Target, an FhaA N-terminal domain-containing protein from Streptomyces: MSILRDVENRMERLSNTLWGLLRRGGEEQVEVVDMLRRECEANAVIVGRGRTVVPNSFVLELPRDSYDRLAQEAGAVGERLASEVRRHAAERHFSFAGPVAVRLHPPHDGQEPRRYRLHSSITPRP

Starting design, an 82-residue minibinder: MKKKITLESGSSRVSGEQLDKNTFDVLIEYFDEDGKISSSHPMLFIFPESRKVSFKKFIKDLYENNGTFDFSKYDDEDDDDQ

Structure prediction before any mutation:
């Protein structure tokens, strides 16, 4: 059954590539998850009665070479990172104003960061 | 003296009150096709003193971006509170 085997092998390669980005440098994988957690803590907004809303939309800027190697898998990496954000919020009892999304993006404005940069926003559900 | 700004369209309303230099009490309301409020998001924004944020620009940007607030993109501008 080569078609099913090929799909399974493709999924494994995609998973390993995701791990490859987050494992390059080793400590950077831990830093990205910690950056997302710190971003939620730093930009928390109080909404009365002790409720706390945190950013639900994130853009992770990567160096251009890193982004180009991951372009086809950027959605899967982003979805895994969004799951980490949701898990952290559940642990801290944070709320979101809308759906959680993490997008990977090449550098803006031609500036080449040596490491990743994280941008965040609150995007309320209409 | 507290400043208040409300901006409204057929699909949303952004209203805010500047409680002090660094504290903006904001309400974002969205309307459905019948004109009823479909959702409402009260938020109290408190900015550090090292970050100067124009209240007028803040409310305008929030309204123009359909309630989205981008923590990484706002810049200090010329003072337009006067």
């Amino acid at each position: 059954m080569s078609i099913l085997r090929d799909v399974e092998n493709r999924m494994e390669r995609l998973s390993n590539t995701l791990w490859g980005l987050l494992r390059r440098g080793g400590e950077e994988q831990v830093e990205v998850v910690d950056m997302l957690r710190r971003e939620c803590e730093a930009n928390a907004v109080i909404v009365g009665r002790g409720r706390t809303v945190v950013p639900n939309s994130f853009v992770l800027e990567l160096p251009r070479d890193s982004y180009d190697r991951l372009a086809q898998e950027a959605g899967a990496v982003g979805e895994r990172l969004a799951s980490e954000v949701r898990r952290h919020a559940a642990e801290r009892h944070f709320s979101f104003a809308g759906p959680v999304a993490v997008r990977l993006h090449p550098p803006h404005d031609g500036q080449e960061p040596r490491r990743y940069r994280l941008h965040s926003s609150i995007t309320p559900r209409p | 003296m507290k400043k208040k700004i409300t901006l409204e369209s057929g699909s949303s309303r952004v209203s805010g009150e500047q409680l002090d230099k660094n504290t903006f009490d904001v309400l974002i309301e969205y309307f459905d096709e019948d004109g009823k409020i479909s959702s409402s998001h009260p938020m109290l924004f408190i900015f550090p003193e090292s970050r100067k944020v124009s209240f007028k620009k803040f409310i305008k940007d929030l309204y123009e971006n359909n309630g989205t607030f981008d923590f990484s993109k706002y810049d200090d501008e010329d003072d337009d509170d006067q």

The site includes a target strand carrying Val45, Ile46 and Val47, the nearby Asn43 and Pro55, and the C-terminal stretch from His119 to Pro126. The binder's fourth strand pairs with the first of these, its Leu44 forming a backbone hydrogen bond with target Ile46. A binder loop runs alongside target residues 119 to 122, while the binder's third and fourth strands meet the end of the target chain.

All structures and effects here are computed, and none has been checked by experiment. Each step mutates the incumbent, the best design so far, and is compared with it.

## Step 1: Y30W

Binder Tyr30, on the third strand, rests against target Pro124, Arg125 and Pro126. Replacing it with tryptophan is predicted to diminish binding sharply, and the mutation is dropped. The variant cannot be placed reliably on the target. Aromatic rings often stack well against proline, but the larger indole may not fit this space.

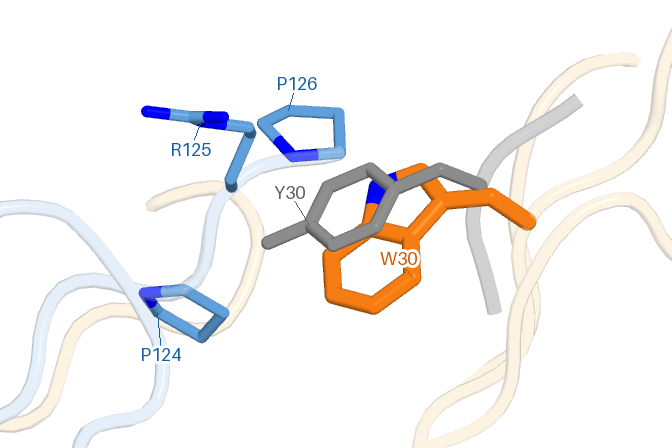
Y30W beside target Pro124, Arg125 and Pro126, with the old side chain gray, the new one orange and target residues blue, as in all the close-ups. Here and below, any dashes link polar atoms that lie close in one sampled model; a bond that most other predictions lack is treated as absent in the text.

## Step 2: M43V

On the fourth strand, binder Met43 lies against a hydrophobic patch of target Val45, Val47 and Ile122. With valine there, the design is a far poorer predicted binder and has no dependable bound structure. Valine is also hydrophobic, but it is short and branches next to the backbone, so it probably cannot reach far enough into the patch.

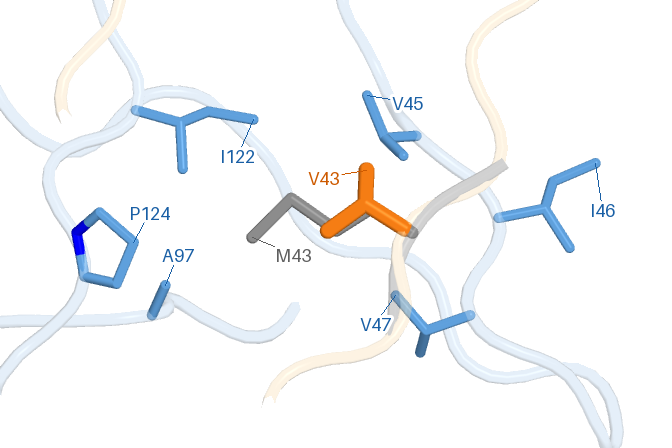
M43V, laid onto the earlier design's pose, with target Val45, Ile46, Val47, Ala97, Ile122 and Pro124.

## Step 3: H41Y

Binder His41 contacts target Pro124 and hydrogen-bonds to the backbone of Arg125. Predicted affinity decreases when it becomes tyrosine, so histidine stays. Tyr41 preserves both interactions and also leans on Arg125, but binder Ser39 loses its own hydrogen bond to that residue's backbone. The longer side chain may shift the target's tail out of its preferred position.

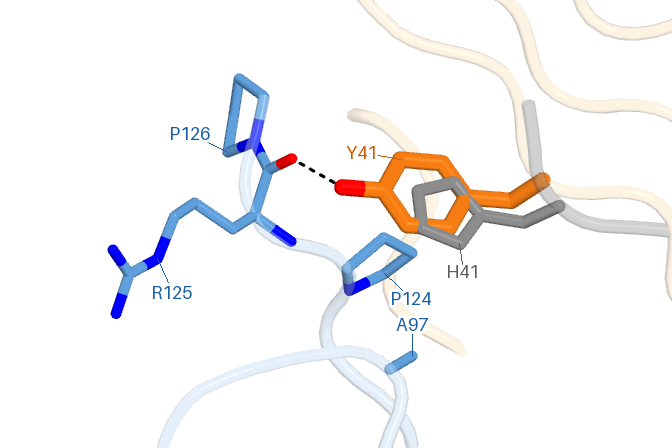
H41Y with target Ala97, Pro124, Arg125 and Pro126.

## Step 4: F69Q

Phe69, in the binder loop, makes a backbone hydrogen bond with target Ile122. The change to glutamine ranks far worse and leaves the binding mode uncertain. Glutamine can offer the same backbone bond, so that contact does not explain the loss. Perhaps the phenyl ring helps hold the loop in shape.

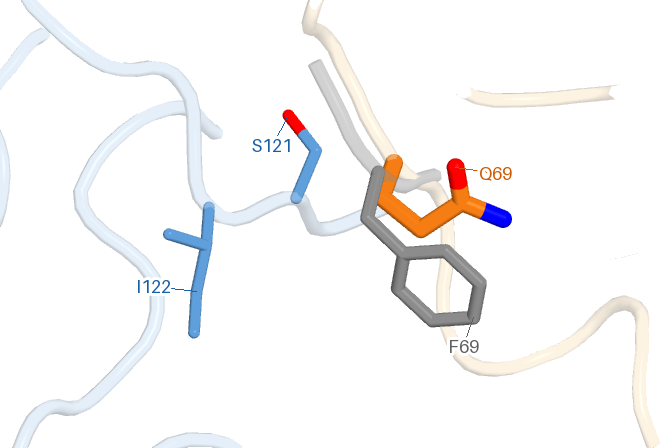
F69Q with target Ser121 and Ile122.

## Step 5: S39A

This mutation removes the hydroxyl from binder Ser39, which hydrogen-bonds to the backbone of target Arg125. Predicted binding is essentially unchanged, and the incumbent keeps its serine. Ala39 only grazes Arg125 and Pro126. The bond seems to be worth little, perhaps because water can readily replace it, which also suggests that its loss alone does not account for step 3.

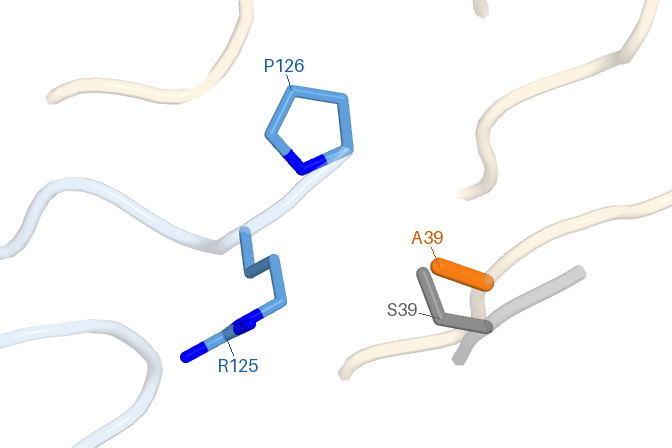
S39A with target Arg125 and Pro126.

## Step 6: P42A

Binder Pro42 sits within the fourth strand and only brushes target Val47. Alanine in its place is predicted to weaken binding greatly, and no trustworthy complex emerges. So faint a contact is unlikely to be the cause. Proline restricts the backbone, and here it may set the strand's shape so that residues 41 and 43 meet the target properly.

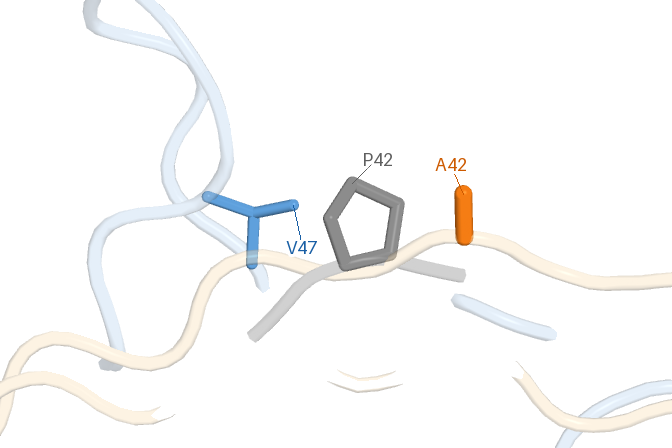
P42A with target Val47.

## Step 7: M43L

Leucine now replaces binder Met43, the residue against target Val45, Val47 and Ile122. The mutation is predicted to boost binding, and this design becomes the incumbent. Leu43 settles against target Val53 instead. Leucine reaches farther than valine and is less flexible than methionine, so it may fill this hydrophobic region at a smaller cost in lost motion.

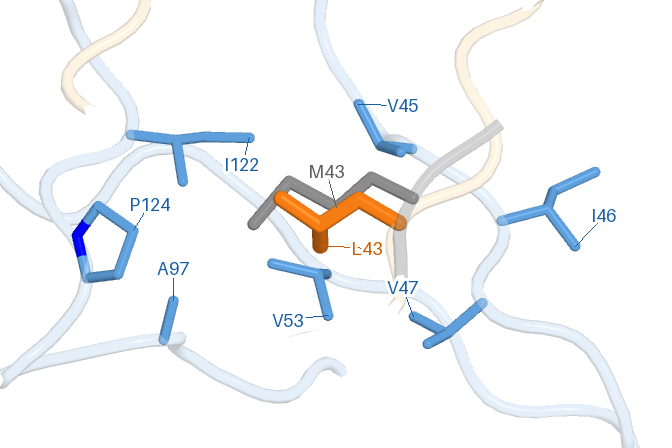
M43L with target Val45, Ile46, Val47, Val53, Ala97, Ile122 and Pro124.

## Step 8: H41L+L43Y+F45L

These mutations all fall on the binder's fourth strand, where His41 engages target Pro124 and the Arg125 backbone, Leu43 meets Val53, and Phe45 covers Val45. Predicted affinity decreases steeply, and the set is discarded. The variant's placement is too uncertain to read contacts from. Leu41 cannot make a side-chain hydrogen bond, Tyr43 adds bulk and a hydroxyl, and Leu45 gives up an aromatic face, but their effects cannot be separated.

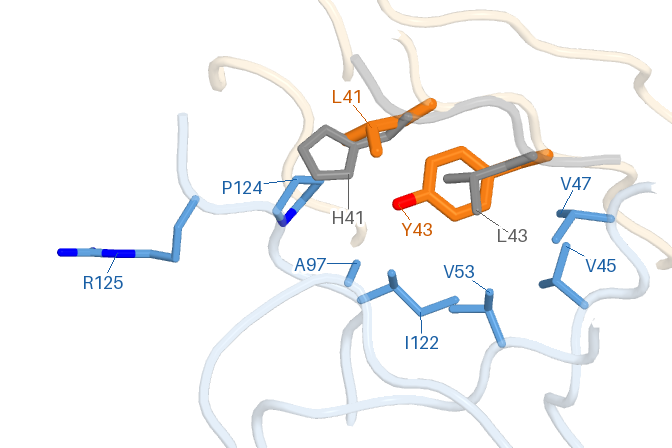
L43Y and H41L with target Val45, Val47, Val53, Ala97, Ile122, Pro124 and Arg125.

## Step 9: Y30F

Binder Tyr30, against target Pro124, Arg125 and Pro126, loses only its hydroxyl. The result is a much poorer predicted binder, and the incumbent stands. Phe30 still touches both prolines but no longer Arg125. In this sequence, the hydroxyl may help the ring stay engaged with the middle of the tail.

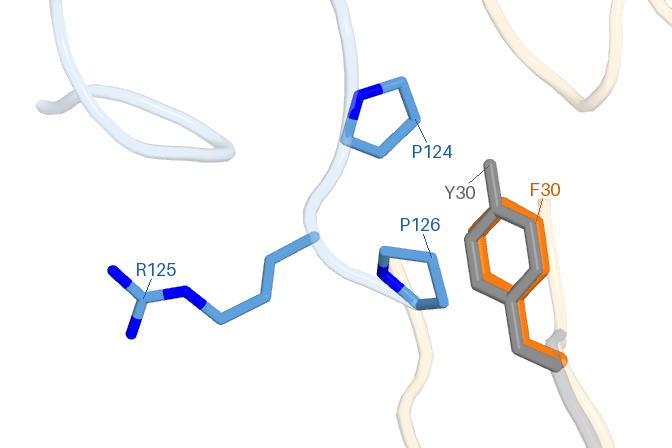
Y30F with target Pro124, Arg125 and Pro126.

## Step 10: F69D

Aspartate takes the place of binder Phe69, the backbone partner of target Ile122. This design ranks far below the incumbent, with no clear way of sitting on the target. A short, charged side chain would be a poor substitute if the ring supports the loop through hydrophobic packing, as step 4 allows.

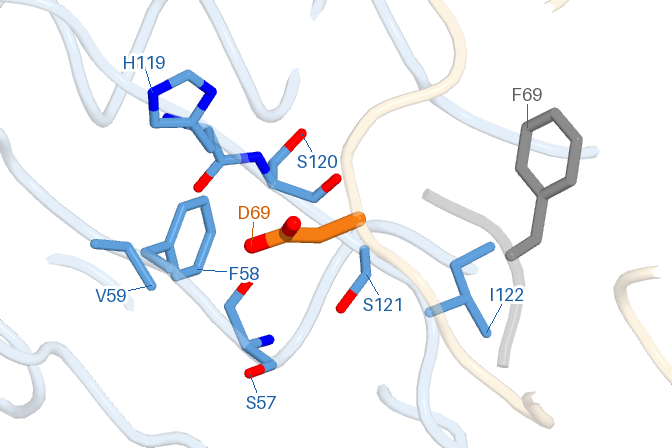
F69D, laid onto the earlier design's pose, with target Ser57, Phe58, Val59, His119, Ser120, Ser121 and Ile122.

## Step 11: F69Y

Here binder Phe69, paired through its backbone with target Ile122, gains a hydroxyl. The mutation is predicted to weaken binding severely and is not kept. Again the complex cannot be modelled with confidence, so an aromatic ring is not enough. Glutamine, aspartate and tyrosine all introduce polar atoms, which suggests a snug, nonpolar setting for this side chain.

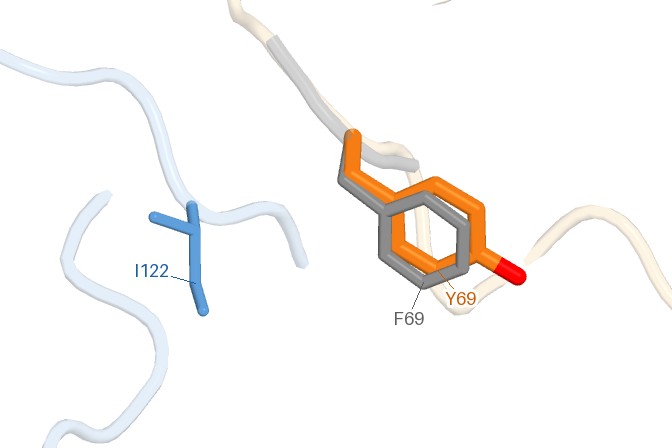
F69Y with target Ile122.

## Step 12: S12L+Y30F+I46H

Binder Ser12, on the second strand, has no lasting contact with the target. Tyr30 lies on target Pro124, Arg125 and Pro126, and binder Ile46 just skims the target's own Ile46. With these mutations together, predicted affinity increases, and all three are carried forward.

Neither Leu12 nor His46 engages the target consistently. Phe30 now reaches Arg125 as well as both prolines, and binder Thr68 gains contact with target Thr123. Since Y30F alone ranks far worse, its effect evidently depends on the accompanying mutations. These may adjust the binder's sheet, though no single mutation can take the credit.

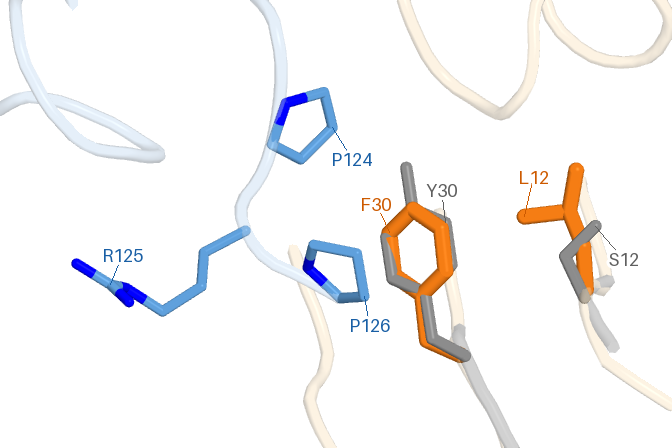
Y30F and S12L, with target Pro124, Arg125 and Pro126.

## Step 13: F58M

Phe58 lies in the binder's first helix and makes no regular contact with the target. Methionine there gives a better predicted binder, which takes over as incumbent. Met58 also stays off the target, but binder Arg51 gains a hydrogen bond to target Asn43, while the contact between binder Thr68 and target Thr123 disappears. The effect is presumably indirect, with the flexible side chain letting the helix and nearby loops settle differently.

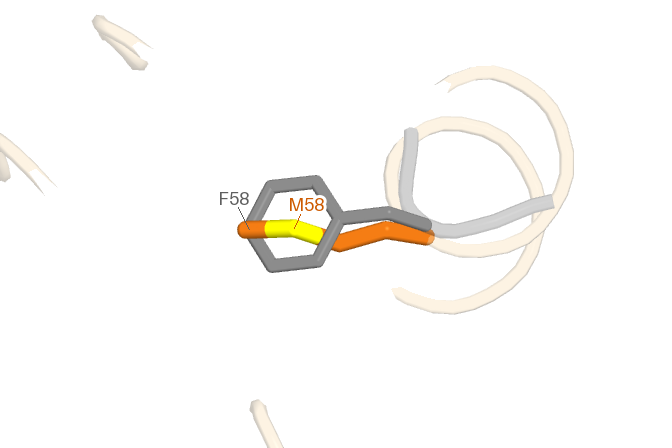
F58M, with no target residue close enough to be drawn.

## Step 14: F71P

Binder Phe71 nestles among target Asn43, Pro55, Ser120, Ser121 and Ile122, and its backbone hydrogen-bonds to Ser120. Proline is predicted to diminish binding heavily, so phenylalanine remains.

Pro71 retains only the contact with Asn43. Binder Ser72 lets go of target His119, and binder Ile28 of target Pro124. New contacts from binder Leu43 to target Val47 and binder Phe69 to target Ile122 do not compensate. Proline lacks both the large ring and a backbone NH, so it probably empties the pocket and disrupts the loop's pairing at once.

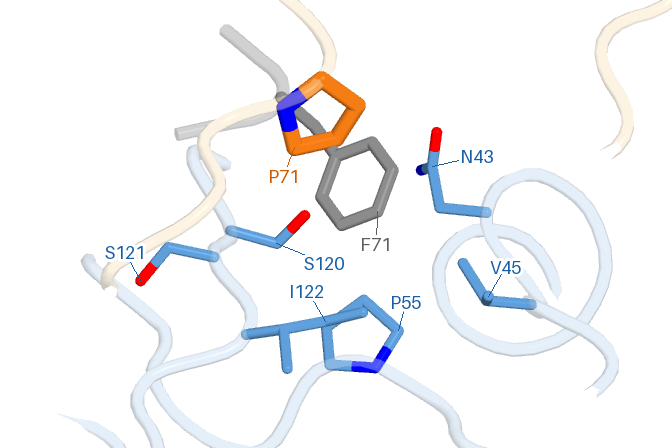
F71P with target Asn43, Val45, Pro55, Ser120, Ser121 and Ile122.

## Step 15: F30L

Binder Phe30, spanning target Pro124, Arg125 and Pro126, becomes leucine. Predicted affinity decreases markedly, and the incumbent is retained. Leu30 touches the prolines but misses Arg125. Binder Ile28 also loses target Pro124, and binder His41 loses its hydrogen bond to the Arg125 backbone. A flat ring seems to hold the tail where these neighbours can reach it.

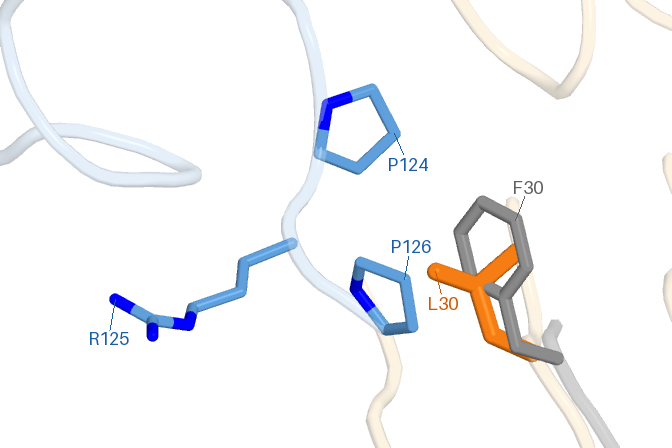
F30L with target Pro124, Arg125 and Pro126.

## Step 16: P42G+L43F+F45G

In the incumbent, binder Pro42 lightly touches target Val47, Leu43 sits on Val45 and Val53, and Phe45 also lies on Val45. The combination ranks far worse and is rejected. It yields no reliable bound arrangement. The glycines probably loosen the strand and strip away packing, while Phe43 may crowd the patch, but each mutation's share is unknown.

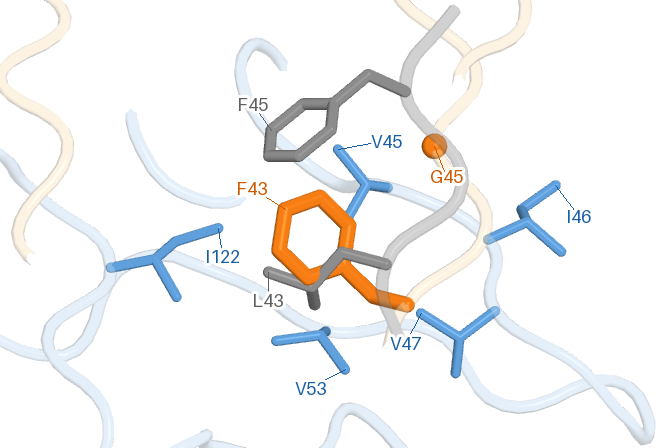
L43F and F45G with target Val45, Ile46, Val47, Val53 and Ile122.

## The final design

The best design is the one from step 13, carrying S12L+Y30F+M43L+I46H+F58M. It is a far better predicted binder than the start, and its interface is modelled with confidence.

Final sequence: MKKKITLESGSLRVSGEQLDKNTFDVLIEFFDEDGKISSSHPLLFHFPESRKVSFKKMIKDLYENNGTFDFSKYDDEDDDDQ

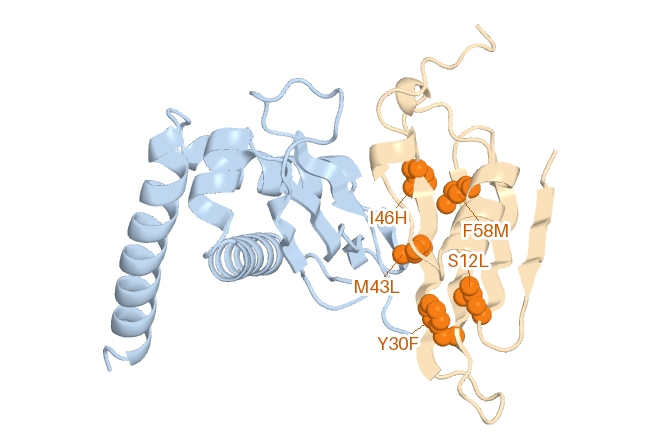
The whole final complex, with the target pale blue, the binder pale orange and the side chains that differ from the start as orange spheres.

## What this target wants

The predictions favor a binder that pairs with the target's backbone, through Leu44 to target Ile46, Phe69 to target Ile122 and Phe71 to target Ser120. Around these bonds they favor hydrophobic side chains of particular sizes. Leucine at binder position 43 covers target Val45 and Val53, ranking above methionine and far above valine. Binder Phe45 adds cover on target Val45, although it is never mutated alone. Phenylalanine at 71 fills the pocket by target Pro55 and Ile122, flanked by hydrogen bonds from binder Ser72 to target His119 and binder Arg51 to target Asn43.

At the target's Pro124 to Pro126 tail, the predictions favor a six-membered aromatic ring at binder position 30: tyrosine originally, or phenylalanine in the company of Leu12 and His46. Histidine at 41 is preferred to tyrosine for bonding to the target's Arg125 backbone, while the hydroxyl of binder Ser39 appears dispensable.

The changes to avoid in the binder are tryptophan or leucine at 30, polar groups at 69, proline at 71 and the loss of Pro42. Together with the gain from Met58, the sensitivity of positions 42 and 69 suggests that predicted binding also depends on side chains that shape the binder while making little direct contact with the target.